The target is a Bacillota protein with a ribosomal protein eL8/eL30/eS12/Gadd45 domain: MKKAIGTLGLAMRAHKIATGETIFKKLRSNQVSLLIMADDMGENGKKKLTDKCAYYHVPYVFMNGEELNMAIGDKNRKSVAILDEGFAQKLHACLKG

The starting design is a 63-residue minibinder: SEELFLVLVLNDDGEYYVMVINSNGYVIRVIKVDSEEEAYEVFMEYGERATGMFLVKLVEEGD

The two are predicted to dock like this:
């Protein structure tokens, strides 16, 4: 398990992100590896995104909104999708162990 | 024991952050580090509790 993750970490250095309404397009096209949502995001928005993530089998996590802005460069975003065509496939292959 | 999942983020400002994610889907800690080497040191400190770490460079797509 740990060796597979180290391999993935080294291989997955440059990933784009999507924010706002673009997230829904990327979810439908199976390009989202992880969705990150701020805890202070509106409850309707949370439900809409989590329902879509469940439908498309995309993992999602919640975090403090201020820390989210800090980590992504102070862009005042409430949700961020980490994109990686093939990231999920590489992760899946490594975790088959 | 609870499995933890770590994500190393490199943002547009060139800053590194390690996000620690628990099995319930929450980021429970965000740790600023100065290099990928420091991120690995954080990962090693979590030892047997951590199942993985991903290195992600964030580049925003689409304005």
């Amino acid at each position: 398990m740990k060796k597979a993750i180290g391999t993935l970490g080294l291989a997955m250095r440059a990933h784009k992100i999507a924010t706002g309404e673009t997230i829904f397009k990327k979810l439908r096209s199976n390009q989202v590896s992880l969705l990150i949502m701020a805890d202070d995001m509106g409850e309707n928005g949370k439900k809409k995104l989590t329902d879509k993530c469940a439908y498309y089998h995309v993992p999602y996590v919640f975090m403090n909104g201020e820390e989210l802005n800090m980590a992504i460069g102070d862009k005042n975003r409430k949700s961020v999708a980490i994109l990686d065509e093939g990231f999920a496939q590489k992760l899946h292959a490594c975790l088959k162990g | 024991s609870e499995e933890l999942f770590l994500v190393l983020v490199l943002n547009d400002d060139g800053e590194y952050y390690v996000m620690v994610i628990n099995s319930n889907g929450y980021v429970i800690r965000v740790i600023k580090v100065d290099s990928e080497e420091e991120a690995y040191e954080v990962f090693m400190e979590y030892g047997e509790r951590a199942t993985g770490m991903f290195l992600v460079k964030l580049v925003e797509e689409g304005d």

At the site, the binder pairs its backbone with target F62 on one side and target H15 and I17 on the other. It covers nonpolar target residues such as M63, M70 and I72, with target K26 and K75 supplying positive charge.

Every structure here is computed, and the effect of each change is inferred from the predicted interface rather than measured. Each mutant is made from the baseline, the best binder so far, and compared with it.

## Positions 7, 48 and 55

Do V7->F, E48->V and L55->V together bring stronger predicted binding than the start? No, it weakens. Binder V7 only grazes target L34, L55 brushes target M12, R13 and H15, and E48 has no lasting partner. The mutant cannot be placed reliably, so the cause stays open.

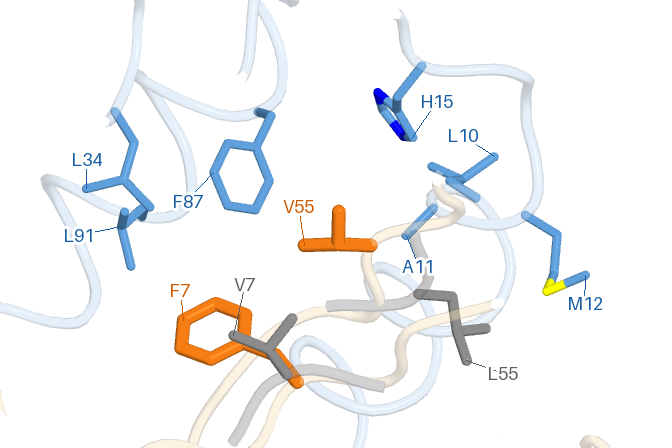
L55->V and V7->F near target M12, H15, L34 and F87, with old side chains gray, new ones orange and target residues blue. The close-ups each come from a single predicted structure, whose polar contacts are dashed; the text counts only contacts that most of the models share.

## Position 58

What is your call on L58->V: keep, cut or indifferent? Cut; predicted binding worsens. Binder L58 rests against target I17 and I72, and with the shorter valine no dependable complex emerges. Reach may matter in this particular background.

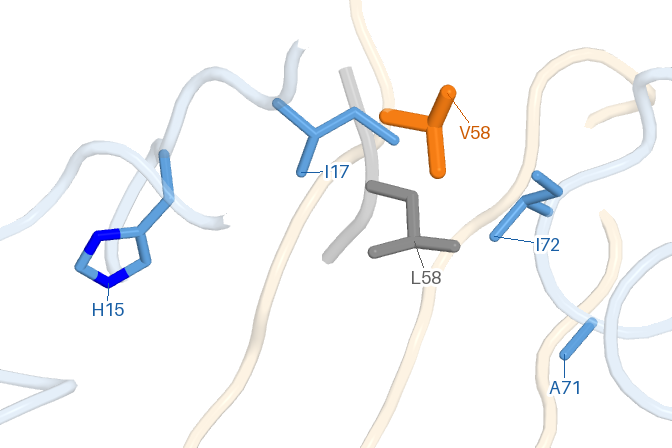
L58->V beside target I17 and I72.

## Position 17

Is Y17->M predicted to strengthen binding? No, it probably weakens it. On the binder's second strand, Y17 lies against target M70 and A71. The mutant's placement is uncertain, but a flexible methionine may cover this patch less well than a broad ring.

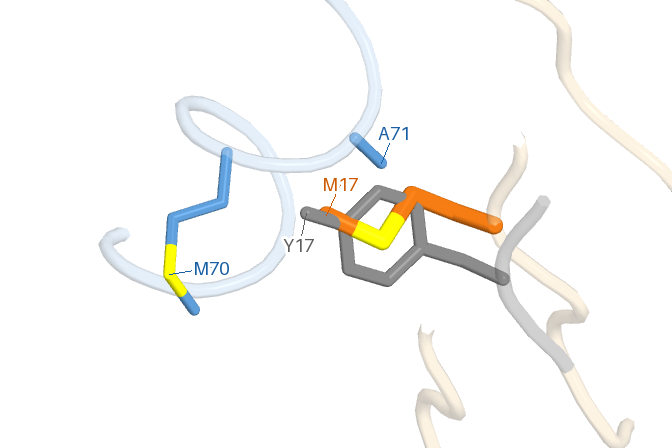
Y17->M beside target M70 and A71.

## Position 61

Would you regret ordering E61->R? Probably; predicted binding gets far worse. Binder E61 forms a salt bridge with target K26, touches target L83 and bonds to the backbone of target I17. Arginine gives no trustworthy complex, plausibly because it brings positive charge toward a lysine.

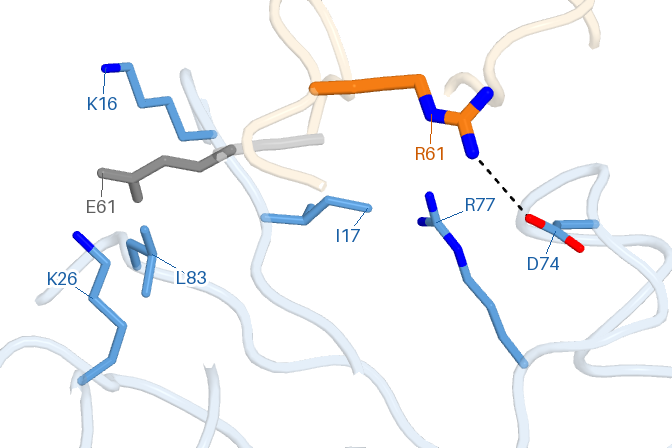
E61->R among target K16, I17, K26 and L83.

## Position 13

Does D13->K bring stronger predicted binding than the baseline? Yes, it does. In this binder loop, aspartate has no regular partner, whereas lysine lies against target G73 and forms a salt bridge with target D74. Complementary charge probably explains the gain, and K13 joins the baseline.

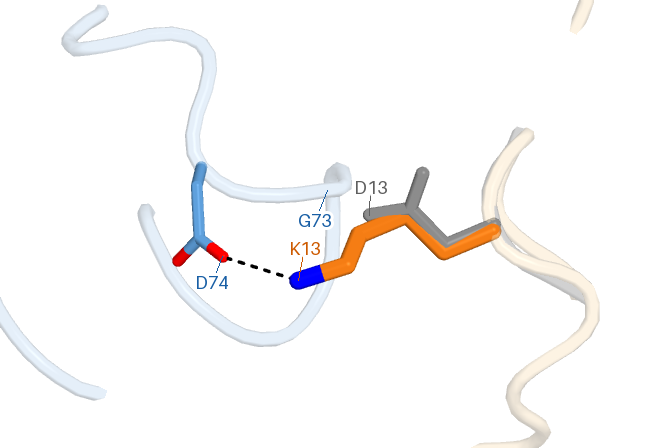
D13->K beside target G73 and D74.

## Position 55

Keep, cut or indifferent for L55->V alone? Indifferent; predicted binding is about flat. This fourth-strand residue trades a glancing touch on target H15 for contact with target M12, and binder E60 gains a salt bridge to target K75. These bring no clear benefit, so L55 stays.

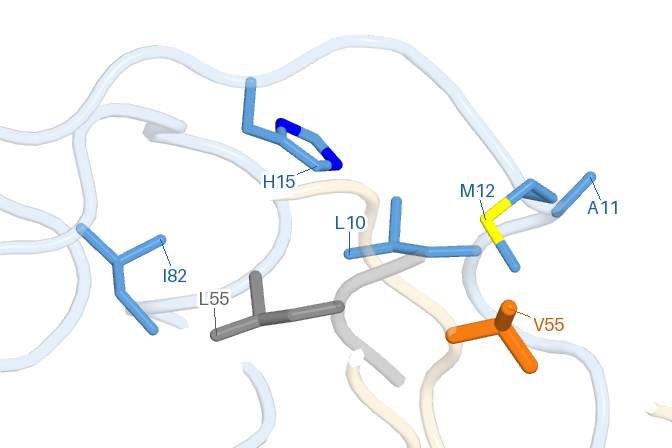
L55->V near target M12 and H15.

## Positions 51, 54 and 58

Are T51->V, F54->E and L58->V likely to help? No, binding is predicted to weaken greatly. In the baseline, T51 has no stable contact, F54 skims target H15 and L58 meets target I17. The mutant has no reliable placement. A charge near nonpolar surface could be costly, but the changes cannot be separated.

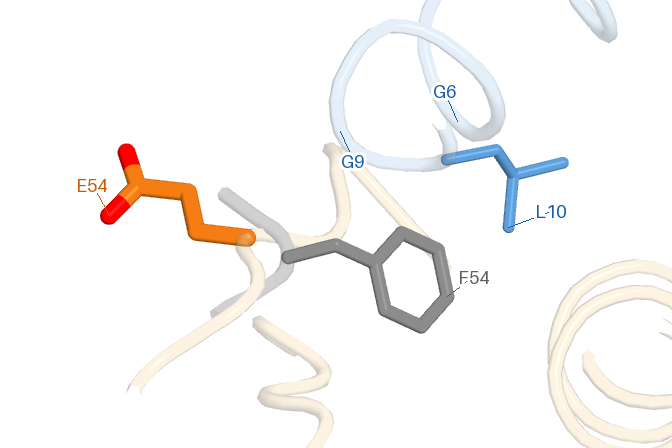
F54->E laid onto the earlier design's pose, near target G6, G9 and L10.

## Position 58 again

Would you regret L58->V with K13 in place? Not really; predicted binding is about unchanged. Leucine touches target I17 here, while valine reaches both target I17 and I72. The earlier penalty therefore seems to depend on the rest of the binder. The baseline retains L58.

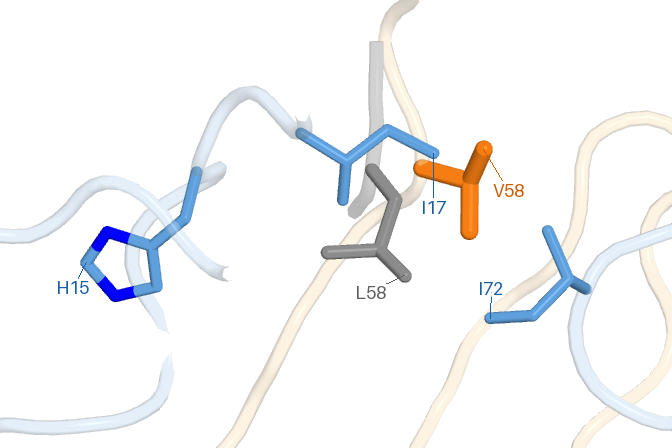
L58->V near target H15, I17 and I72.

## Position 54

Does F54->V strengthen modelled binding? Yes, and V54 enters the baseline. The fourth-strand phenylalanine only brushes target H15, and valine makes no persistent contact, so contacts do not explain the gain. Shedding bulk while staying nonpolar may help, as may valine's preference for strands.

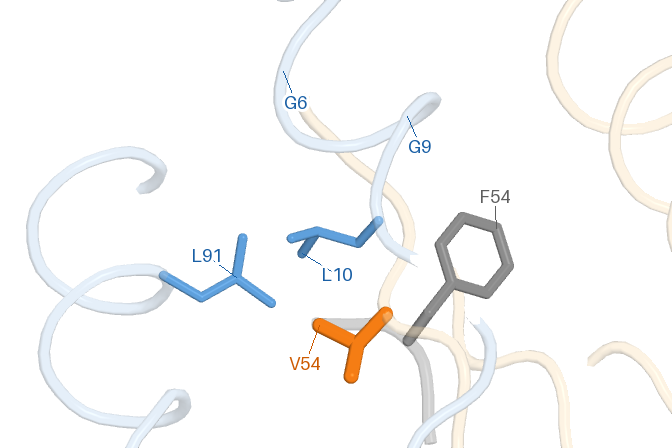
F54->V near target G6, G9, L10 and L91.

## Position 7

Your call on V7->L: keep, cut or indifferent? Indifferent; expected binding hardly moves. On the binder's first strand, valine has no steady partner, while the longer leucine reaches target F87. That contact apparently adds little, and V7 stays.

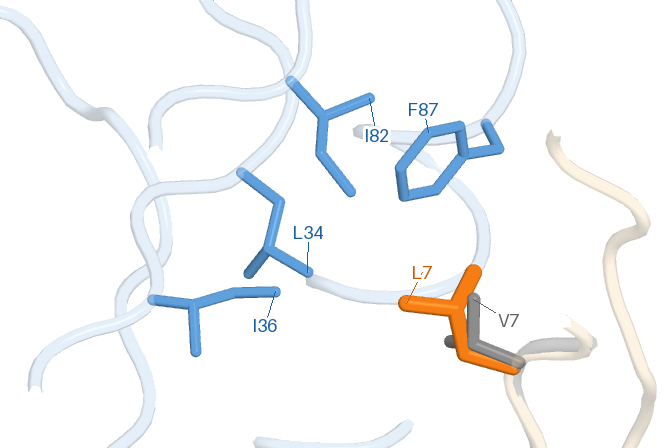
V7->L among target L34, I36, I82 and F87.

## Positions 21, 53 and 60

Are I21->D, M53->L and E60->M likely to improve the design? No, predicted binding is much weaker. Binder I21 sits against target V61, M53 grazes target T7 and L8, and E60 pairs with target K75. The mutant cannot be positioned with confidence. Charging a nonpolar contact and removing a salt bridge could both contribute.

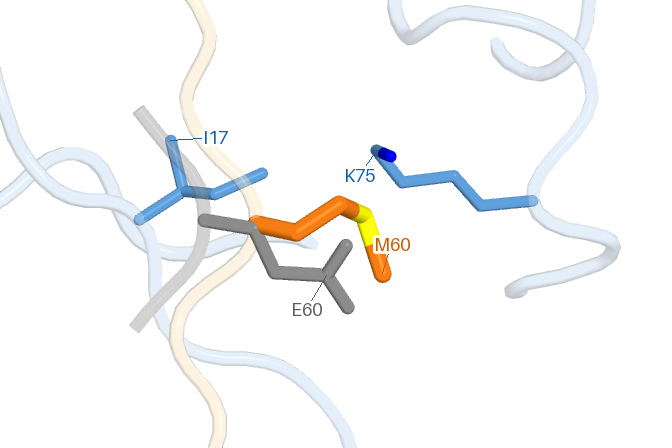
E60->M laid onto the earlier design's pose, beside target I17 and K75.

## Positions 7, 55 and 58

Would you regret ordering V7->L, L55->V and L58->V together? No, predicted binding improves greatly, and all three are carried forward. The binder shifts on the target. Where L55 touches target M12, V55 meets target A14 and forms a backbone hydrogen bond with target H15. Binder L7 lightly touches target L34, I36 and I82, and V58 keeps leucine's contacts with target I17 and I72. Binder V54 also gains target H15, and E60 gains target T19.

None of these changes helps alone in the backgrounds tried. Together, perhaps aided by V54, they may let the fourth strand settle closer to the target.

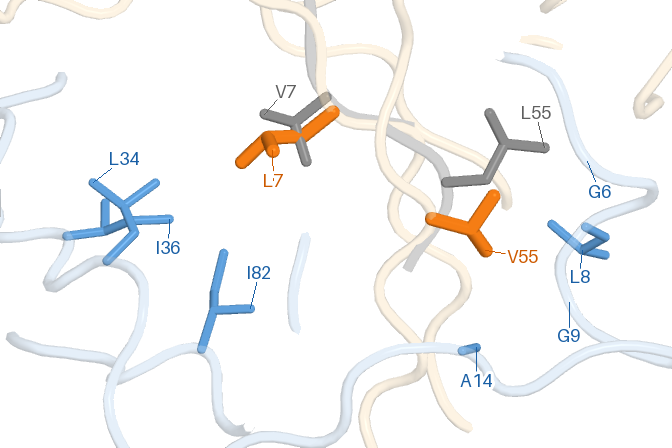
L55->V and V7->L near target A14, L34, I36 and I82.

## Position 5

Does F5->M bring stronger computed binding? No, it weakens. On the binder's first strand, F5 lies against target F87 and L91. Methionine keeps target L91 but exchanges F87 for C94, and binder S23 loses its backbone bond to target K96. The contact between aromatic rings may help seat this edge.

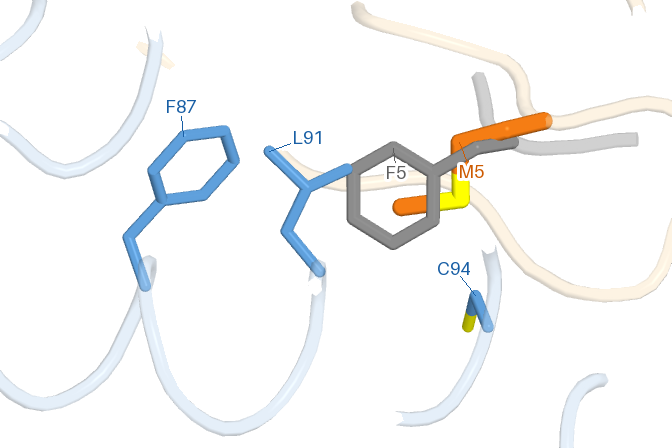
F5->M beside target F87, L91 and C94.

## Position 3

Keep, cut or indifferent for E3->A? Indifferent; predicted binding is essentially level, and the baseline stands. Binder E3, in a loop, only skims target C94, so alanine probably has little to lose. The binder's tail also lets go of target K25 and K26 at no evident cost.

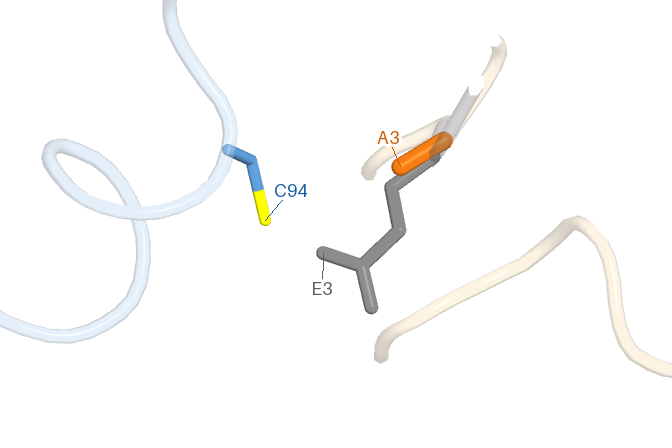
E3->A beside target C94.

## Positions 12, 27 and 59

Are D12->S, V27->I and V59->A expected to strengthen binding? No, the prediction is far weaker. Binder S12 loses the salt bridge to target K75, and A59 loses contact with target K16 while keeping its backbone bond. Binder I27 retains target F62 and M63 and adds target V61, which binder I21 no longer touches. Any of these could contribute.

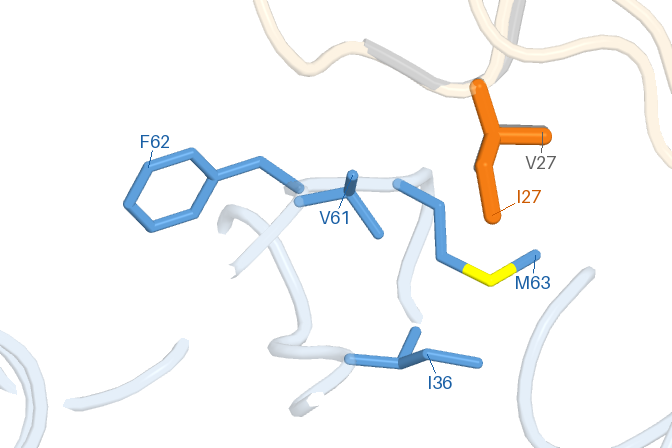
V27->I among target I36, V61, F62 and M63.

## Position 36

Is E36->D an order you would regret? Probably; modelled binding gets worse. On the binder's helix, glutamate has no consistent partner, and aspartate just reaches target M12. Elsewhere, binder V54 and V55 lose contact with target H15 and A14, while V56 and K57 gain it. The local contacts offer no clear explanation.

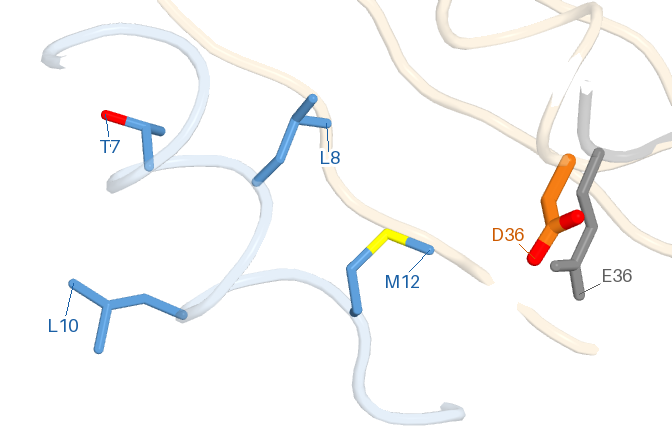
E36->D near target T7, L8, L10 and M12.

## Positions 12, 43 and 62

Do D12->E, F43->Y and G62->R bring stronger predicted binding? No, it weakens sharply. Binder E12 still pairs with target K75 and Y43 still meets target K3, but R62 loses glycine's backbone bond to target K26. Binder K13 and S23 also lose contacts with target D74 and K96. Arginine near the target's lysines is a suspect, though it is never tested alone.

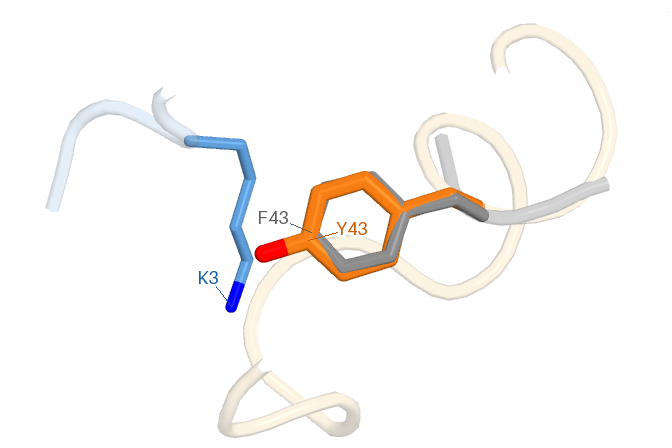
F43->Y beside target K3.

## What the predictions favor

The best design carries V7->L, D13->K, F54->V, L55->V and L58->V. Its interface is confidently modelled, and it is predicted to bind far better than the start.

Its sequence is: SEELFLLLVLNDKGEYYVMVINSNGYVIRVIKVDSEEEAYEVFMEYGERATGMVVVKVVEEGD

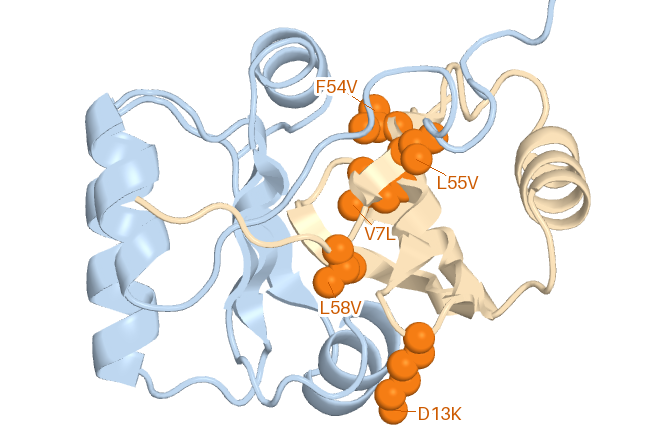
The whole final complex, with the target pale blue, the binder pale orange and side chains that differ from the start as orange spheres.

The predictions favor backbone pairing on both sides: binder G25 and V27 with target F62, and binder V55, K57, V59 and E61 with target H15 and I17. Compact valines suit binder positions 54, 55 and 58, the latter two paying off only in the combination with L7. Aromatic rings suit binder position 5, against target F87 and L91, and position 17, against target M70 and A71.

Charges are best matched locally, with binder K13 facing target D74, binder D12 facing target K75, and an acidic tail near target K25 and K26. The predictions argue against arginine at binder position 61, methionine at 5 or 17, and shortening E36. Less certainly, since the evidence comes from combined changes, they disfavor acids at binder positions 21 and 54, arginine at 62, and removing the charges at 12 and 60.